Q: The target is an ABM domain-containing protein from Gammaproteobacteria: MSFQLLVQFPVKPDQVDGFLQLLQGAKSRIAAAEGCEGVEVLHSTENPGKVVLSEIWQSKELHDAYAEKMRASGSMNAMAEFLAGAPESEFFEIS

The starting nanobody, numbered sequentially along its chain, is: QVQLQESGGGLVQAGGSLRLSCAASGNEEDLNLLGWYRQAPGKEREFVAAITLIGSAGYADSVKGRFTISRDNAKNTVYLQMNSLKPEDTAVYYCASILSGYWGQGTQVTVSS

A model of the two together, with the target as the first chain:
């Protein structure tokens, strides 16, 4: 059973272009991770600061393994400096 | 693979300045987010600054207003201009390819009081 993860990033207004470019590189890395079945970067047409990373994973465990590597690398601290607030995320079952 | 080579560290008096350089090479996507971390003796490694390919920069609160990160994409080189240095800035400074998880070997910065 595959799971959909949506991660919503509230991006600082002056950082949106840089953050979108950053996420295109992250998209490639996530897509190559064990257990990832797809990833897309979404940018809201109505709220310029809202960016969503959409990921499909074989299991929550495989996603958690990838996320721990990113946490251990310090990547989240660096990304946080581009954001106006904490990201929000939720897993969904695909129906 | 990514290679990162820091230079420019040294000993400086409090209130002084240093400019660190990091020569980077690798796949273009690995060089998308470059930055600096530091580790003081007996402390955990901490984030200092990051810069995207198009020049958007983020800074840790402890260095805002004193440090400036920049990059020269023609040379694949990242710079950290450190002004108004304090003894608590003493650390080994590491260049990083942040999202890919590659690190340089580090350069020592020592700020004497």
């Amino acid at each position: 059973m595959s799971f959909q993860l949506l991660v919503q990033f509230p991006v600082k207004p002056d950082q949106v272009d840089g953050f979108l470019q950053l996420l295109q590189g992250a998209k490639s890395r996530i897509a190559a991770a064990e257990g990832c079945e797809g990833v897309e970067v979404l940018h809201s047409t109505e709220n310029p600061g809202k960016v969503v990373l959409s990921e499909i994973w074989q299991s929550k465990e495989l996603h958690d393994a990838y996320a721990e590597k990113m946490r251990a690398s310090g990547s989240m601290n660096a990304m946080a400096e581009f954001l106006a607030g904490a990201p929000e995320s939720e897993f969904f079952e695909i129906s | 693979q990514v290679q990162l080579q820091e230079s420019g560290g040294g000993l400086v008096q409090a209130g002084g300045s240093l400019r660190l350089s990091c020569a980077a090479s690798g796949n273009e996507e690995d060089l998308n987010l470059l930055g600096w971390y530091r580790q003081a003796p007996g402390k955990e490694r901490e984030f200092v600054a990051a810069i995207t390919l198009i020049g958007s920069a983020g800074y840790a609160d402890s260095v805002k207003g004193r440090f400036t990160i920049s990059r020269d994409n023609a040379k694949n080189t990242v710079y950290l201009q450190m002004n108004s240095l304090k003894p608590e800035d003493t650390a080994v400074y590491y260049c990083a390819s942040i999202l890919s998880g590659y690190w340089g070997q580090g350069t020592q910065v020592t700020v004497s009081s």

All structures and binding effects here are model predictions, not experimental findings.

The first design changes I to Q at position 98 and L to M at 99, in CDR3. I98 packs on target S75 and A78 and has a backbone hydrogen bond to S75; L99 contacts target L22 and M70. Is binding unchanged?

A: No, predicted binding goes down, so the start remains the best design so far. No reliable pose emerges, and neither substitution can be singled out.

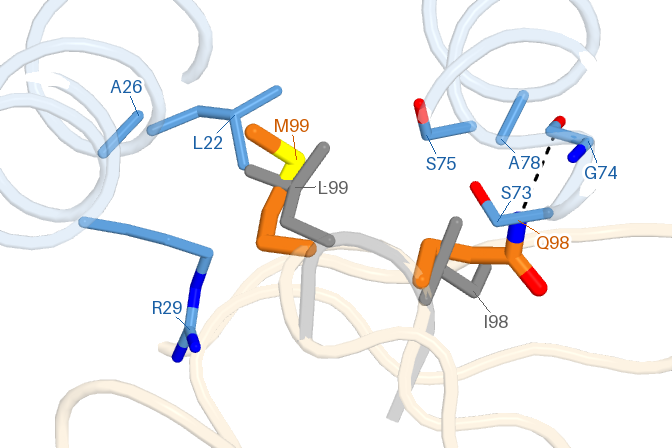
I98Q and L99M near target L22, S75 and A78, with old side chains gray, new ones orange and target residues blue. Here and below, any dashes link polar atoms that lie close in one sampled model; only those that persist from model to model count as bonds in the text.

Q: In CDR2, A57 has a backbone hydrogen bond to target Q15. With only A to L at position 57, would binding remain the same?

A: No, it is predicted to decrease, so alanine stays. The pose is uncertain; perhaps leucine is too bulky here.

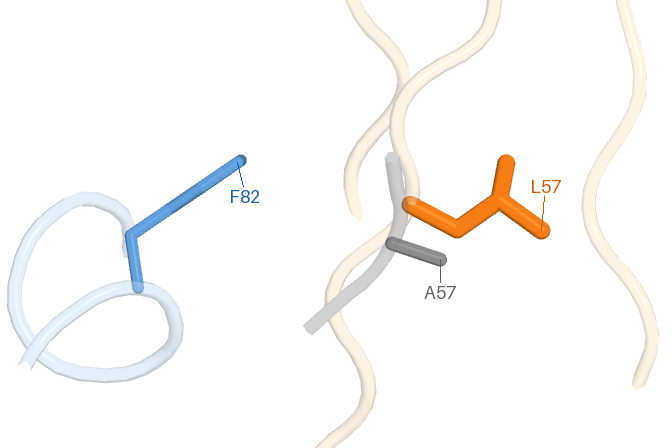
A57L with target F82.

Q: Give me a call on N to R at position 32, in CDR1, where asparagine grazes target Q21, L22 and G25.

A: Cut; predicted binding worsens greatly, with no dependable pose. A long, charged side chain may be hard to accommodate against this helix.

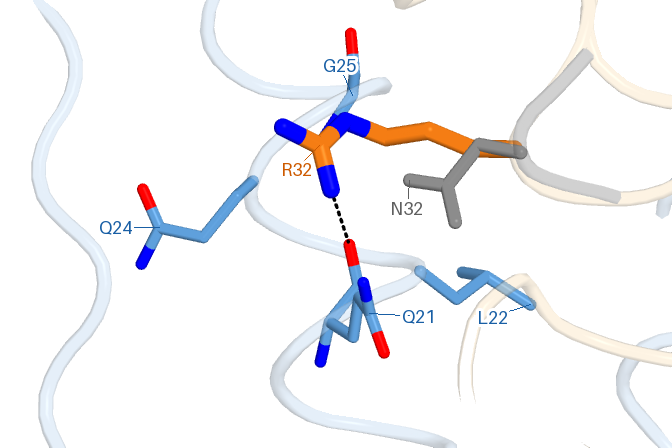
N32R near target Q21, L22 and G25.

Q: In CDR2, T52 packs on target G18 and F82, and Y59 brushes target E81. Do T to A at position 52 and Y to V at 59 leave binding unchanged?

A: No, predicted binding goes down, and both are dropped. Smaller side chains might leave gaps, but the pose is too uncertain to tell.

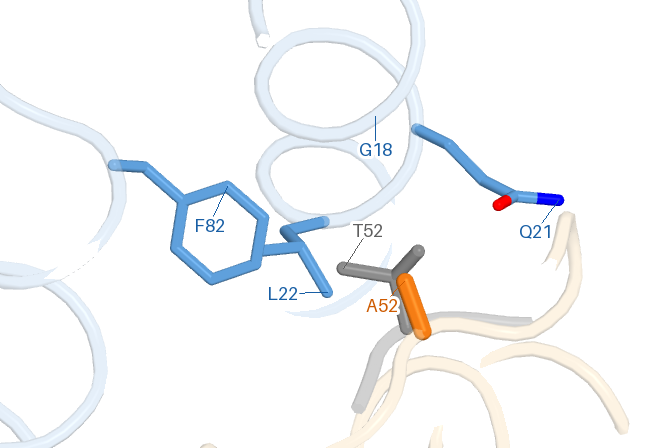
T52A near target G18 and F82.

Q: In CDR1, D30 forms a salt bridge with target R29, and L33 touches target L22 and F82. With D to T at position 30 and L to I at 33, would binding hold steady?

A: No, it is predicted to fall sharply, so neither stays. There is no trustworthy pose. Threonine cannot form the salt bridge, though isoleucine's different branching could also matter.

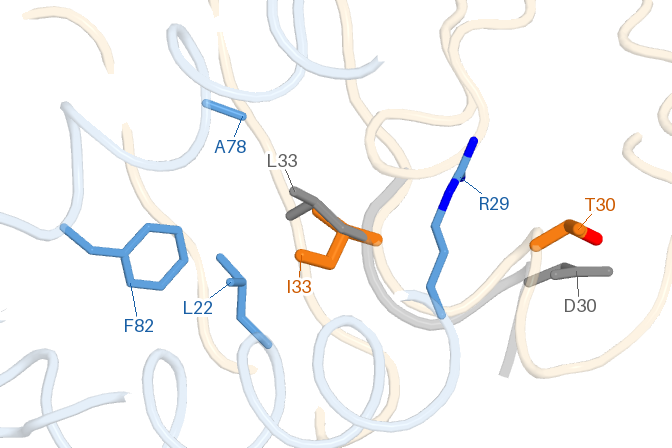
D30T and L33I near target L22, R29 and F82.

Q: What is your call on T to V at position 52, the residue against target G18 and F82?

A: Keep; predicted binding improves, making this the best design so far. V52 retains both contacts and adds target L22. Exchanging a hydroxyl for a methyl probably suits this nonpolar patch. Binder N32 also gains packing on target Q21, and binder L99 a backbone hydrogen bond to target R29.

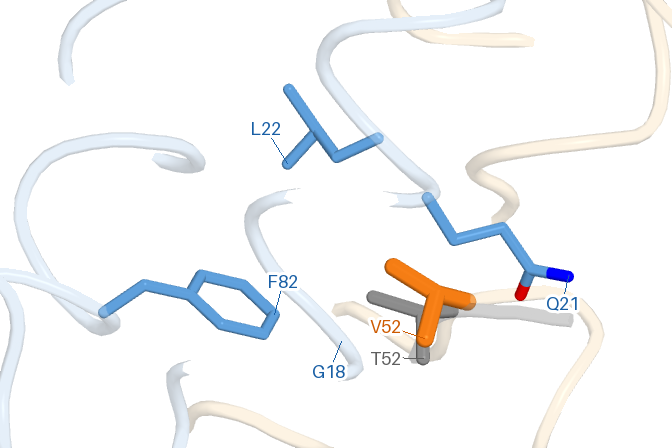
T52V near target G18, L22 and F82.

Q: L53 in CDR2 packs on target Q21 and has a backbone hydrogen bond to it; G101 in CDR3 has no consistent contact. Do L to F at position 53 and G to Y at 101 leave binding unchanged?

A: No, predicted binding goes down, and both are discarded. Y101 reaches target K69, M70 and S73, but F53 only skims Q21. Either the weakened contact or the loss of glycine's flexibility could be responsible.

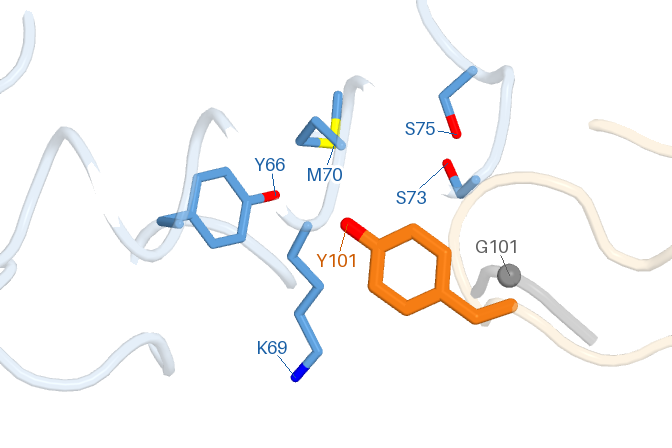
G101Y near target K69, M70 and S73.

Q: L33 rests on target L22. I54, in CDR2, covers target D17, G18 and Q21, with a backbone hydrogen bond to Q21. With L to D at position 33 and I to M at 54, would binding remain the same?

A: No, a large decrease is predicted, without a reliable pose, so both go. Burying a charge against L22 is plausibly costly, although methionine may contribute.

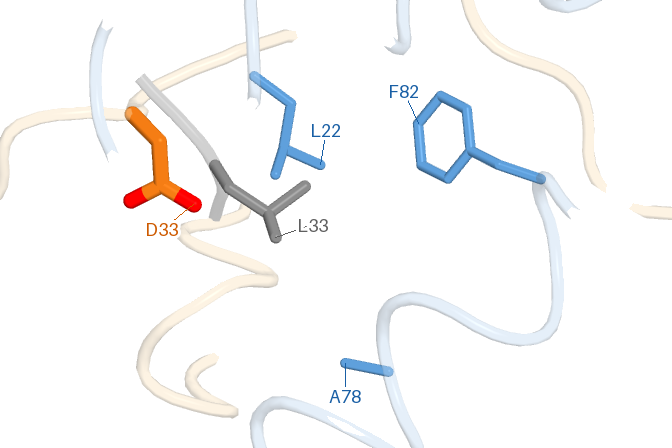
L33D near target L22, A78 and F82.

Q: L99 now packs on target G25 and A26, with its backbone hydrogen bond to R29. Keep or cut L to Q at position 99?

A: Cut; predicted binding worsens. Q99 hydrogen-bonds to the backbone of target L22 and keeps the R29 bond, but its packing shifts to G25 and R29. Binder Y37 loses packing on target G74, and binder I98 its bond to target S75. A polar amide seems a poor substitute for nonpolar packing.

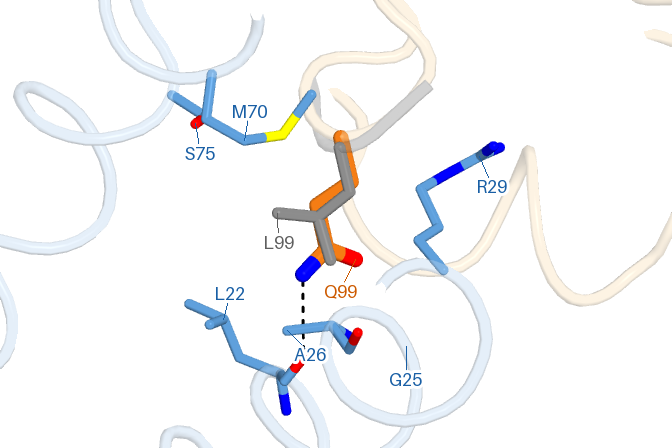
L99Q near target L22, G25 and R29.

Q: Does L to W at position 99, replacing that same leucine against target G25 and A26, leave binding unchanged?

A: No, predicted binding goes up, giving a new best design so far. W99 contacts target L22, G25, A26, R29, M70, S75 and M79, keeps the R29 bond and hydrogen-bonds to L22's backbone. Glutamine makes those bonds too, so the gain likely comes from the broad ring filling space between helices. It comes despite binder N32 losing packing on Q21 and I98 its S75 bond.

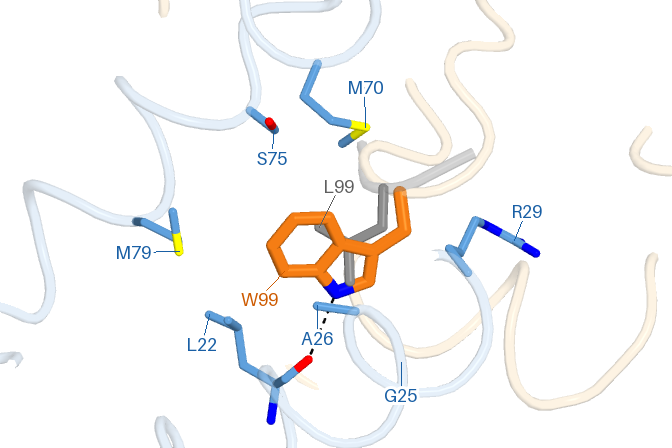
L99W among target L22, G25, A26, M70 and M79.

Q: N32 hydrogen-bonds to the backbone of target Q21, and L53 packs on Q21. With N to L at position 32 and L to H at 53, would binding stay level?

A: No, it is predicted to drop steeply, so both are rejected. L32 just grazes target G25, and H53 has no lasting contact. Binder V52 and I54 also lose packing on Q21, and F47 on target E81. New contacts with target S73 and Q15 apparently cannot compensate.

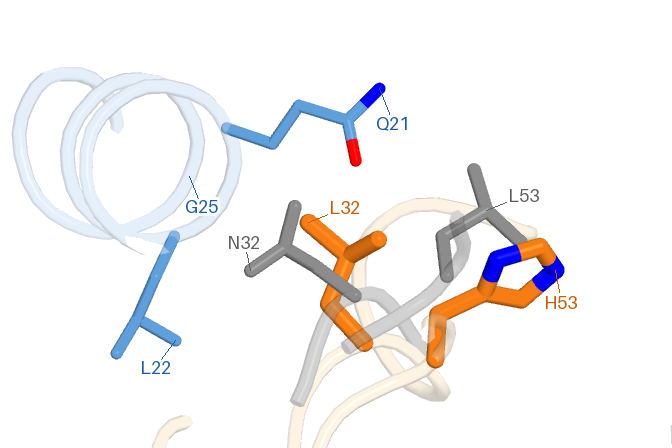
N32L and L53H near target Q21, L22 and G25.

Q: Your call on D to W at position 30, replacing the salt-bridge partner of target R29?

A: Cut; predicted binding worsens. W30 lies against target S28 and R29, but the salt bridge is gone and binder W99 loses packing on R29. Charge pairing seems worth more than bulk here.

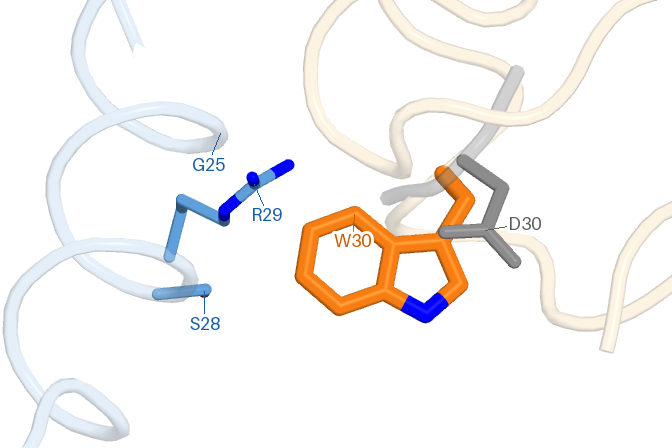
D30W near target S28 and R29.

Q: In CDR1, binder E29 hydrogen-bonds to target S28, and L33 touches target L22. Do E to L at position 29 and L to F at 33 leave binding unchanged?

A: No, predicted binding goes up, and both enter the best design so far. L29 packs on target Q24, and F33 spans L22, A78 and F82, though binder W99 loses its R29 contacts. An aromatic ring plausibly suits that nonpolar cluster, but the credit cannot be divided.

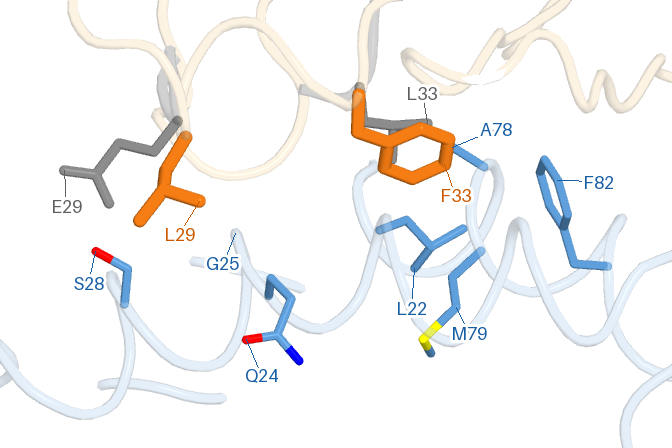
E29L and L33F near target L22, Q24, A78 and F82.

Q: If A to S at position 57, whose backbone bonds to target Q15, were the only difference, would binding remain the same?

A: Yes, about the same in the predictions, so alanine stays. S57 keeps that bond. Given leucine's result, small size may be what matters.

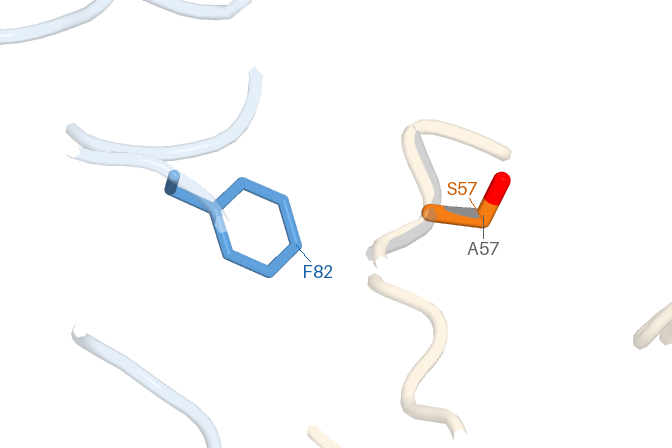
A57S with target F82.

Q: I54 covers target D17, G18 and Q21. Keep, cut or indifferent on I to L at position 54?

A: Cut; predicted binding worsens. L54 retains its packing and backbone bond at Q21 but loses D17 and G18, while binder V52 and L53 lose packing on Q21. Isoleucine's branch near the backbone probably fits this helix better.

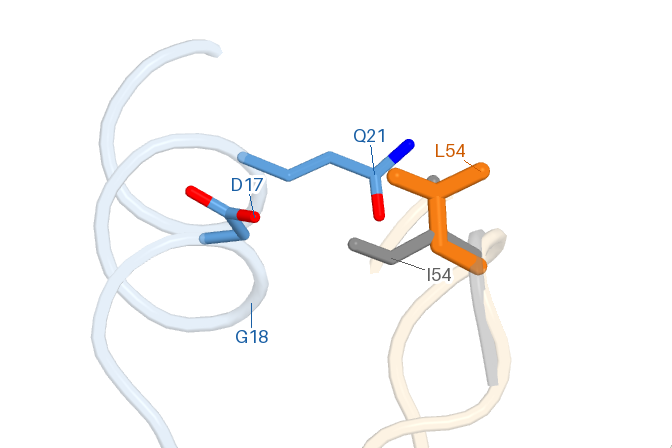
I54L near target D17, G18 and Q21.

Q: V52 touches target G18, Q21, L22 and F82; W99 touches target L22, G25, A26, S75 and M79 and bonds to L22's backbone. Do V to T at position 52 and W to L at 99 leave binding unchanged?

A: No, predicted binding goes down, so V52 and W99 stay. T52 keeps only G18 and F82, L99 settles on target M70, S75 and M79, and binder I54 lets go of Q21. Neither reverted residue reaches L22, consistent with their earlier individual results.

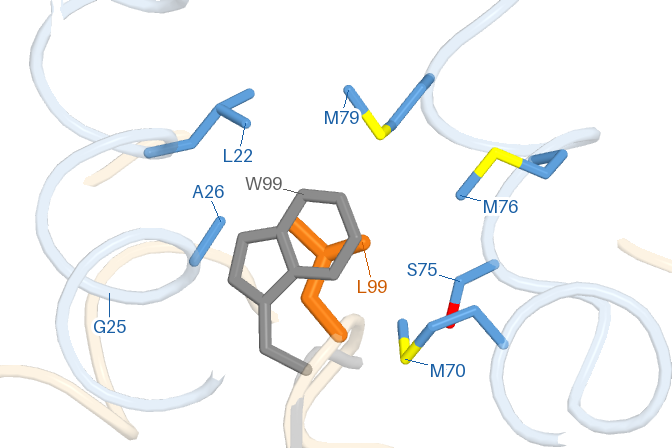
W99L near target L22, M70, S75 and M79.

Q: With only N to T at position 32, where asparagine bonds to the backbone of target Q21, would binding remain the same?

A: Yes, it is predicted to be about the same, so asparagine stays. T32 packs on Q21 instead, suggesting the hydrogen bond is replaceable.

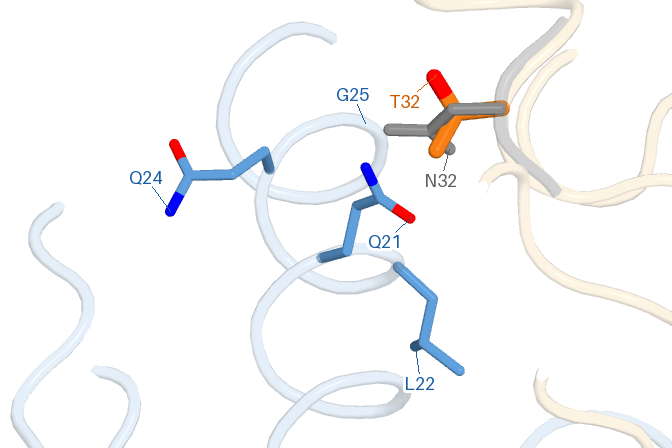
N32T near target Q21 and G25.

Q: Give me a call on N to I at position 32 with L to K at 53, replacing N32's hydrogen bond and L53's packing at target Q21.

A: Keep both; predicted binding improves. I32 packs on Q21, K53 only brushes it, and binder L29 shifts from target Q24 to S28. These contacts do not clearly explain the gain, and neither substitution is tested alone.

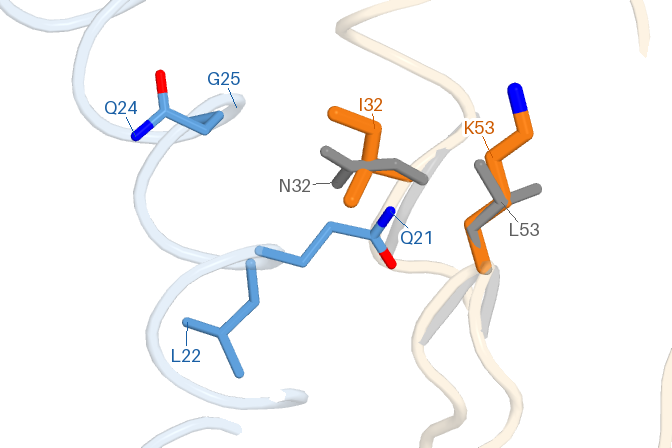
N32I and L53K near target Q21, Q24 and G25.

Q: Which design is best overall?

A: That last one, carrying L29, I32, F33, V52, K53 and W99. It has a confidently modelled interface and is predicted to bind far better than the start: QVQLQESGGGLVQAGGSLRLSCAASGNELDLIFLGWYRQAPGKEREFVAAIVKIGSAGYADSVKGRFTISRDNAKNTVYLQMNSLKPEDTAVYYCASIWSGYWGQGTQVTVSS

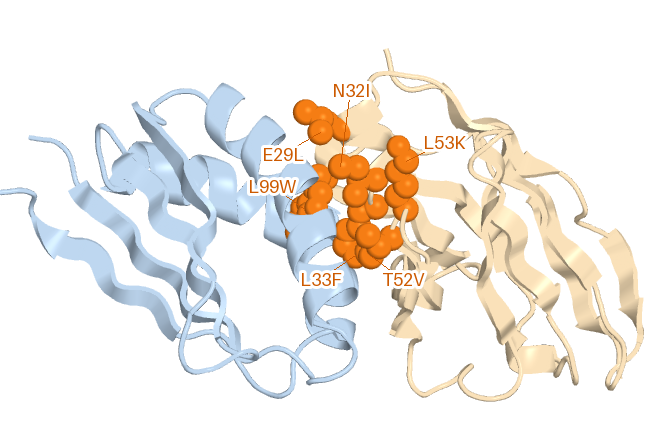
The final complex, with target pale blue, binder pale orange and side chains that differ from the start as orange spheres.

Q: What does this target want from a binder?

A: The predictions favor well-fitted nonpolar side chains against its helices: tryptophan at 99 between target L22 and M79, valine at 52 on G18, L22 and F82, and isoleucine at 54 along D17, G18 and Q21. They also favor aspartate at 30 opposite target R29 and a small residue at 57. F33 with L29, and I32 with K53, are supported only as pairs. Binder I98 and framework Y37 and F47 cover the target from G74 to E81, though none is tested alone.

The predictions discourage arginine at 32, tryptophan at 30, leucine at 54 or 57, glutamine at 99 and, less certainly, aspartate at 33.